The starting design is a 123-residue nanobody modelled against a tetratricopeptide repeat protein from Microcoleus. It lies across the target's helices and connecting loops, mainly through CDR2 and CDR3, with help from CDR1 and the framework.

Target sequence: MTVSYFDAANKLKQEGRLEEAIASYRSAIEEKPNFYWSYPNLGDVLLKVGRWDEAVNAYSRAIELNPSSSAWIYYNQGEALTKLGRLDDAIVCYQRAIENSPDEVEIQSSLAEALRQRSQVDLDRAIGMYQRAIELNPESVAAYQNLLKLQPDNSDIWAKLGNSLVTLKREAEAITAYQRAIEINPGFVQAYEMLLKLQPDNSDIWAKFGNSLVTLKREAEA

Starting nanobody: QVQLQESGGGLVQAGSSLRLACAATGSLFDDAVMGWYRQAPGKQRGMVAIIDPLGNALYADSVKGRFTISRDNAKNTVYLQMNSLKPEDTATYYCHALGWVKGRGGFVEEDYWGQGTQVTVSS

The two are predicted to dock like this:
């Protein structure tokens, strides 16, 4: 064999023979483990074929050999980590890529998107945790209130808070919760019914309920 | 724009030495794999020697022990020291750079070639 495994792997990569290129880059690494460029080229092909865990490892080995690696190695490792859902690790990689190329728009955009995705995951998790707390204890006023801080226009949760407050005999607070529910959803029949049980002489609520029923195109049969 | 300028080729007798140089312009040199490829008449272009940014080199088997590749980062230049030259080393020698450069919308892998310099080894 007179042909370098590294050179052969590059040709296979150019020909689109990506799995064969992977095998040849790995042979290049076994033969010459300190030849730096084998690692990021292996990483690039692994990234393309969707073998993201292995791509992260190859890029890490490149970074170990050359801690002053160019922005593209850190950026591509960040891309692989994003595909794996490892957003905290991806953010670190993008930040290191920015240190080496601070004006590169694509790196800045990928960091911004990773930060947005991480924030959304954290928000969705918090919403899920409050929903589970409500399932375990439907009378937890704090869980409803915390969920409504995150979803202030959720009329169903306002009404459920009202129901919990009625059960706890906190009627003034329940009235406020039901009023918020009908402000958000003027067609919320159950919220009107509960509010009128608490305030049977409130003519404004009766009129609003009537208007809500006309909007729902239900026959007004008294 | 990256440009590669070769020098140092020529006609020599077998057993002689030559030193090829390739000067690179632009910012690519520091992060690139630099190297030399050669093409003899009727043959495909093949790798002779390449050197990574850290100074680690790979050689074709046919030149191991006779050729040495090196890089001088201060001069943006890669060298090929060719000792104990043989008639089989007769070829056009091309400088090559492979690296990542800024492109629109990100980083693009690019390769660049010099115009080539002739090395002729007479028996």
């Amino acid at each position: 064999m007179t042909v370098s495994y590294f050179d052969a792997a590059n040709k296979l990569k150019q020909e689109g023979r990506l799995e064969e290129a992977i095998a040849s880059y790995r042979s290049a690494i076994e033969e010459k483990p300190n030849f730096y460029w084998s690692y990021p080229n292996l990483g690039d092909v692994l990234l393309k074929v969707g073998r993201w865990d292995e791509a992260v490892n190859a890029y890490s080995r490149a970074i170990e050999l050359n801690p002053s690696s160019s922005a593209w190695i850190y950026y591509n490792q960040g891309e692989a980590l994003t595909k794996l859902g490892r957003l905290d690790d991806a953010i670190v990689c993008y930040q290191r890529a920015i240190e080496n190329s601070p004006d590169e728009v694509e790196i800045q955009s990928s960091l911004a998107e990773a930060l947005r995705q991480r924030s959304q995951v954290d928000l969705d998790r918090a919403i899920g945790m409050y929903q589970r707390a409500i399932e375990l204890n439907p009378e937890s006023v704090a869980a409803y209130q915390n969920l409504l801080k995150l979803q202030p226009d959720n009329s169903d949760i306002w009404a459920k808070l009202g129901n919990s407050l009625v059960t706890l005999k906190r009627e003034a607070e329940a009235i406020t919760a039901y009023q918020r529910a009908i402000e958000i959803n003027p067609g919320f029949v159950q919220a009107y019914e509960m509010l009128l049980k608490l305030q049977p002489d409130n003519s404004d609520i009766w009129a609003k309920f009537g208007n809500s029923l006309v909007t729902l195109k239900r026959e007004a049969e008294a | 724009q990256v440009q590669l300028q070769e020098s140092g080729g020529g006609l020599v007798q077998a057993g002689s030495s030559l030193r090829l140089a390739c000067a690179a312009t632009g910012s690519l040199f520091d992060d690139a794999v630099m190297g030399w490829y050669r093409q003899a008449p009727g043959k495909q272009r093949g790798m002779v020697a390449i050197i990574d940014p850290l100074g680690n080199a790979l050689y074709a088997d046919s030149v191991k022990g006779r050729f040495t590749i090196s890089r001088d980062n201060a001069k943006n230049t890669v060298y090929l020291q060719m000792n104990s030259l043989k008639p089989e080393d007769t070829a056009t020698y091309y400088c090559h750079a492979l690296g990542w450069v800024k492109g629109r919308g990100g980083f693009v892998e690019e390769d660049y070639w010099g115009q080539g310099t002739q090395v002729t080894v007479s028996s």

Nothing here is measured: every structure and outcome comes from a prediction model. Numbering runs sequentially along each chain, not by an antibody scheme.

CDR2 covers the target's aromatic F6, F35 and Y36, while CDR3 sets W100 and F107 against target W72. Each step mutates the baseline, the best nanobody so far.

Binder L54, in CDR2, rests against target Y36, L65 and N66. Would we anticipate that L54F binds less well than the baseline?

Prediction: Yes, far less well. The model finds no reliable binding pose, perhaps because the ring is too bulky for this site.

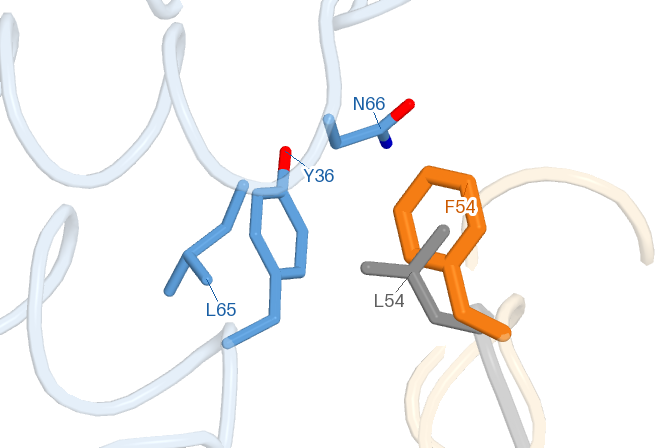
L54F overlaid on the baseline pose near target Y36, L65 and N66, with the old side chain gray, the new one orange and target residues blue. These views use one predicted model apiece and draw its polar contacts as dashes; only those that persist from model to model count as bonds in the text.

Also in CDR2, D52 lies against target F35 and Y36 and hydrogen-bonds to the Y36 backbone, while binder L58 contacts target F6, K32 and F35. Is binding enhanced by D52V with L58M?

Prediction: No, greatly diminished, with no convincing complex. Valine cannot make aspartate's hydrogen bond, although either mutation could be responsible.

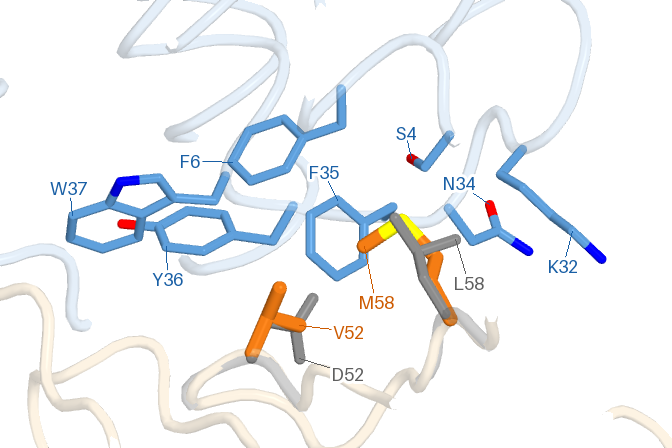
D52V and L58M overlaid on the baseline pose beside target F6, K32, F35 and Y36.

D31, in CDR1, only brushes target W37 and S70. Is D31L an upgrade?

Prediction: No, a severe downgrade, and the nanobody's placement becomes uncertain. Such light contacts do not explain so large a loss.

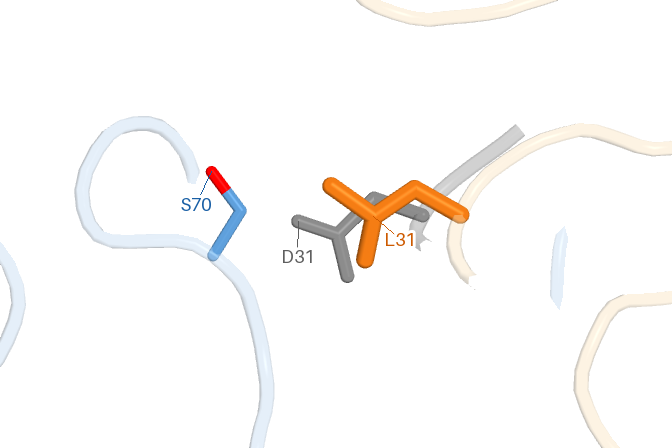
D31L beside target S70.

CDR3's G105 and G106 graze target E106, much as binder D31 grazes target W37 and S70. How would binding shift with D31N, G105K and G106D together?

Prediction: It would likely weaken sharply, and no dependable pose emerges. The loop may need glycine's flexibility, but the mutations' effects cannot be separated.

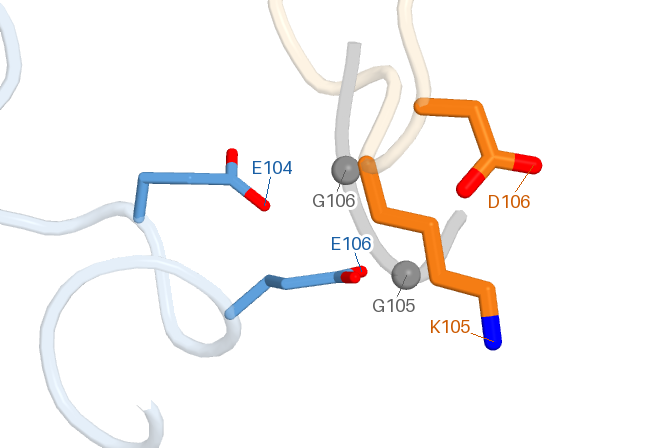
G105K and G106D overlaid on the baseline pose near target E104 and E106.

Binder L58 leans on target F6, K32 and F35, and binder G105 skims target E106. How would L58T with G105E change the interaction?

Prediction: It would weaken it greatly, leaving the docking unresolved. Threonine offers less nonpolar surface, and glutamate could repel target E106; either might contribute.

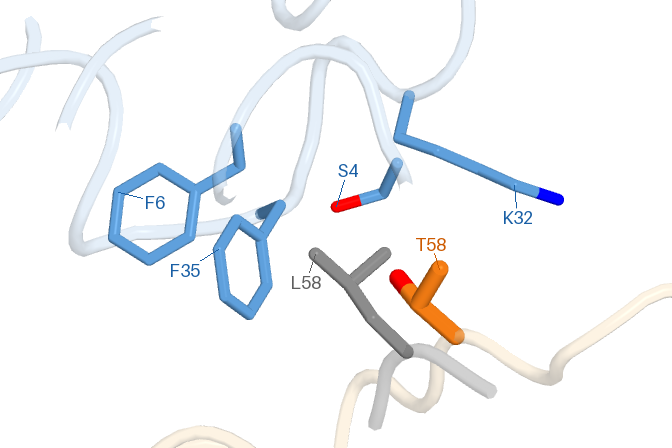
L58T among target S4, F6, K32 and F35.

L98, in CDR3, makes only glancing contact with target N10 and W37. What happens to predicted affinity with L98Q?

Prediction: It rises, and L98Q joins the baseline. The glutamine hydrogen-bonds to target W37 and N41, so its amide probably satisfies polar groups that leucine cannot.

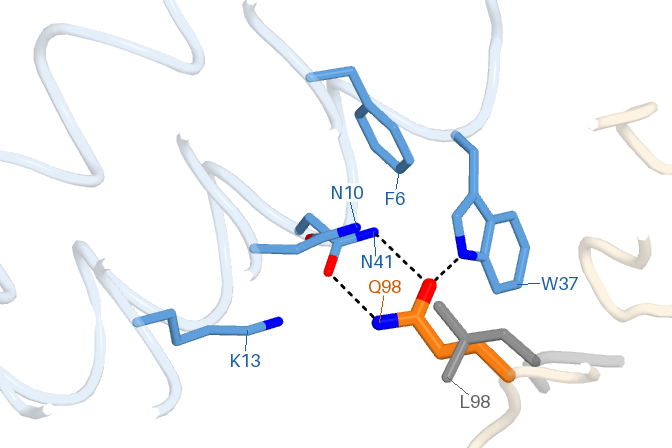
L98Q with target N10, W37 and N41.

Binder Q98 now holds those hydrogen bonds, and binder D52 still meets target F35 and the Y36 backbone. Should we expect weaker binding from D52F with Q98Y?

Prediction: Yes, much weaker, with no trustworthy pose. Both mutations put large rings where smaller polar groups make hydrogen bonds, so crowding and lost bonds are plausible causes.

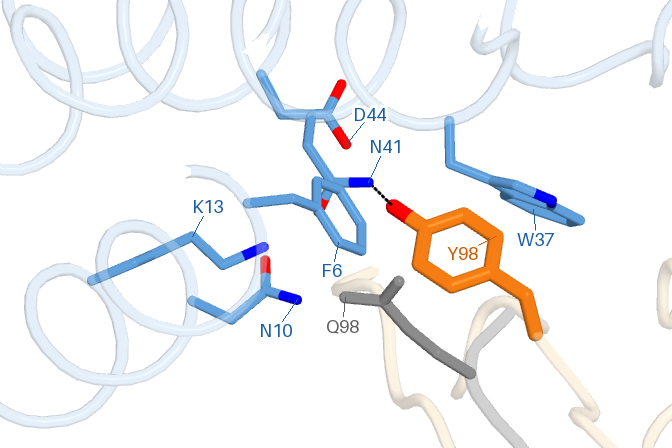
Q98Y surrounded by target N10, K13, W37 and N41.

F107, in CDR3, sits against target W72 and Y75 in this baseline. Does F107L enhance binding?

Prediction: No, it diminishes it greatly. Leucine keeps target W72 but loses Y75, and binder L58 leaves target F6. New links from binder Q98 to target N10 and binder K102 to target E104 do not compensate, suggesting that this aromatic patch needs the broad ring.

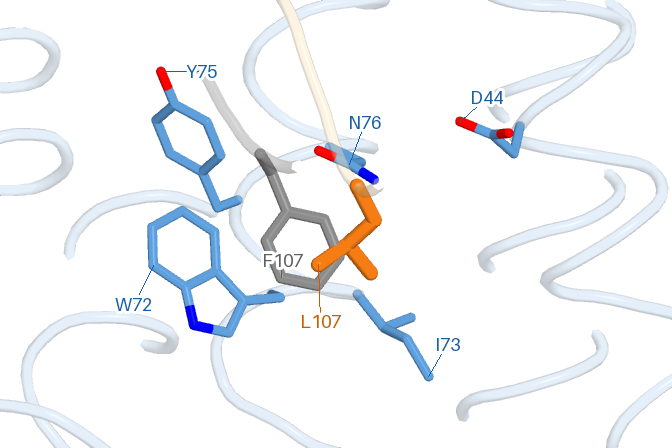
F107L near target W72, I73, Y75 and N76.

Back in CDR2, D52 engages target F35 and Y36, and binder L58 covers target F6, K32 and F35. Is D52Y with L58I an upgrade?

Prediction: No, a steep downgrade, and the model cannot place the nanobody with confidence. Tyrosine may crowd the site and break the backbone hydrogen bond, though this step does not isolate it.

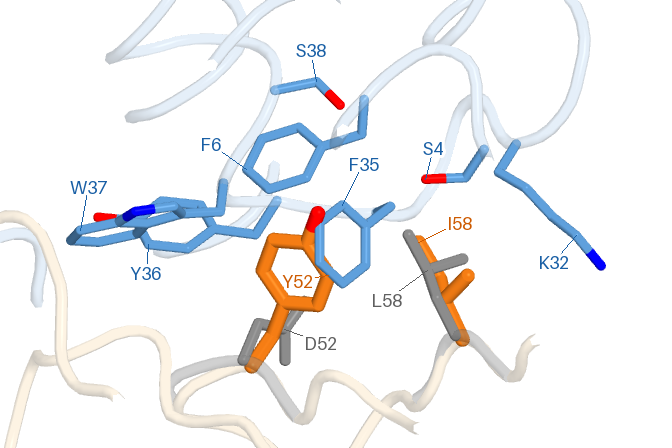
D52Y and L58I overlaid on the baseline pose near target F6, K32, F35 and Y36.

CDR3's E109 forms a salt bridge with target K13 but lies close to the like-charged target D44. Binder L58 still touches target F6, K32 and F35. How would binding shift if the nanobody took on L58I and E109I?

Prediction: It would probably strengthen, and both mutations carry forward. Binder I109 nestles against target W37, P40, N41 and D44, while binder I58 keeps only target F35. Elsewhere, gains include binder W100 reaching target I73, and losses include binder Q98's bond to target W37. Trading charge repulsion for nonpolar contact may explain the improvement, though neither mutation is tested alone. Since L58I is tolerated here, D52Y looks the likelier cause of the previous loss.

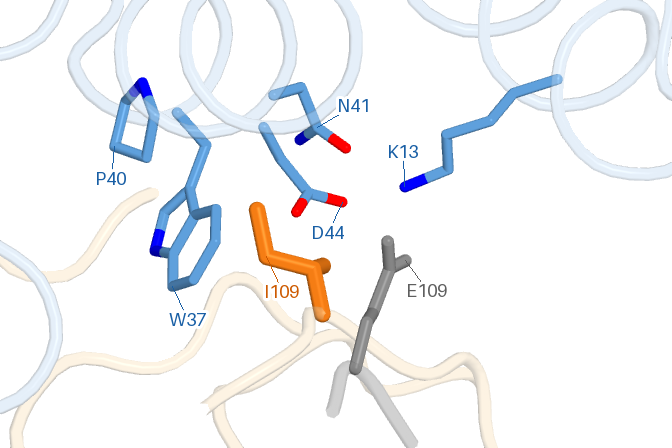
E109I with target K13, W37, P40, N41 and D44.

D111, in CDR3, hydrogen-bonds to target Q14. How would D111L change the interaction?

Prediction: It would weaken it. Leucine scarcely reaches Q14, and binder P53 loses contact with target W37. The missing hydrogen bond is the likely cost.

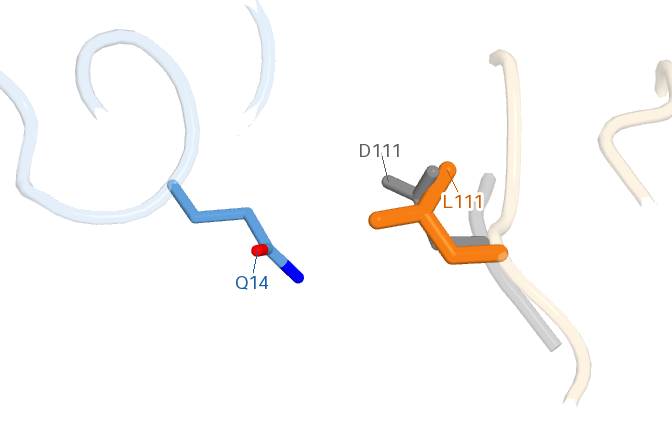
D111L beside target Q14.

In CDR1, L28 has no lasting target contact and V33 touches target W37; in CDR3, V108 just brushes target D44. What do L28A, V33L and V108E together do to predicted affinity?

Prediction: It rises, and all three enter the baseline. Binder L33 spans target F6, F35 and W37, whereas binder A28 and E108 make no persistent contact. Better filling of the aromatic patch is a reasonable explanation, but the gain belongs to the set.

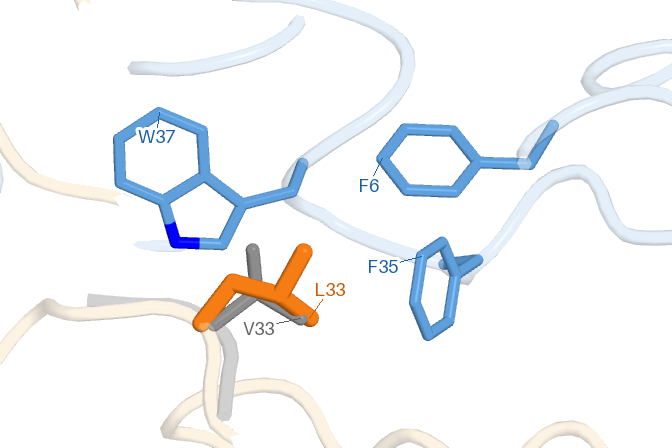
V33L against target F6, F35 and W37.

Binder L54 now rests on target L65 and N66, while binder G106 has no stable partner. Would we anticipate poorer binding from L54Q with G106P?

Prediction: Yes, poorer binding. Glutamine only grazes target N66, and proline gains no steady contact. Lost nonpolar packing, a stiffened CDR3, or both could be responsible.

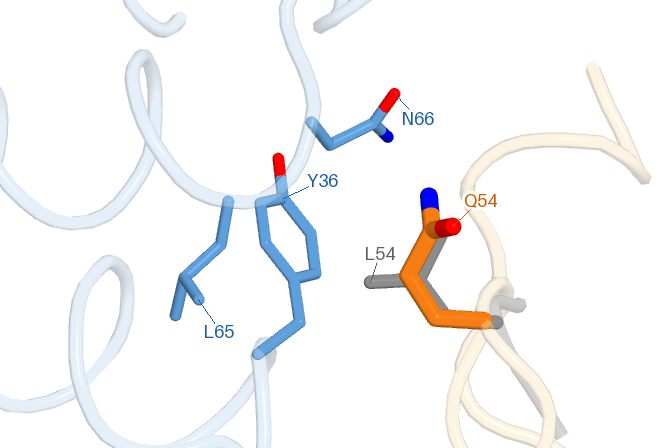
L54Q near target Y36, L65 and N66.

K102, in CDR3, forms a salt bridge with target E104. Is binding enhanced by K102R?

Prediction: No, essentially unaltered, so lysine stays. Arginine pairs with target E104 and E106, but an added salt bridge may bring little where water competes for the charges.

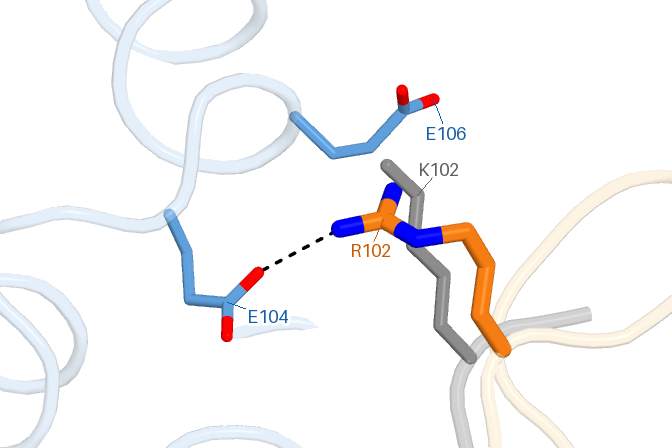
K102R with target E104 and E106.

The best design carries L28A, V33L, L58I, L98Q, V108E and E109I. It is predicted to bind far better than the start, with a confidently modelled interface.

Final nanobody: QVQLQESGGGLVQAGSSLRLACAATGSAFDDALMGWYRQAPGKQRGMVAIIDPLGNAIYADSVKGRFTISRDNAKNTVYLQMNSLKPEDTATYYCHAQGWVKGRGGFEIEDYWGQGTQVTVSS

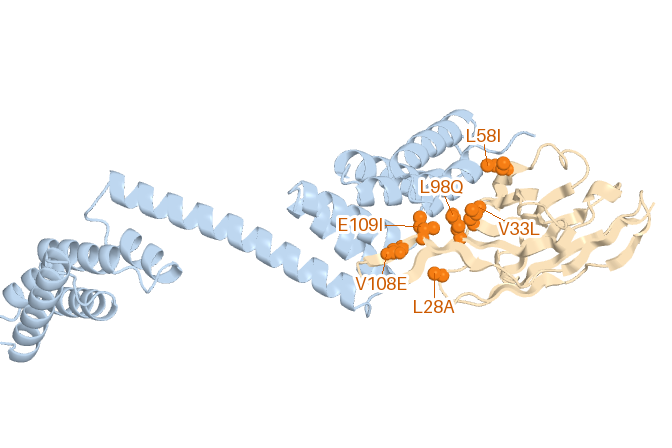
The final complex, with the target pale blue, the binder pale orange and side chains that differ from the start as orange spheres.

What, then, does this target want? The predictions favor nonpolar cover for its aromatic surfaces: binder L33, I50 and I58 around target F35, binder I109 beside target W37 and P40, and the rings of binder W100 and F107 around target W72. Leucine suits binder position 54, next to target L65.

They also favor well-placed polar partners: binder D52 for the target's Y36 backbone, binder Q98 for target N41, binder D111 for target Q14, and lysine or arginine at binder position 102 for target E104.

On the binder, the predictions argue against phenylalanine at 54 and leucine at 31, 107 or 111. Every variant replacing D52, G105 or G106 also fares worse, though always alongside other mutations, so these are best kept. A residue with little target contact is not necessarily free to change.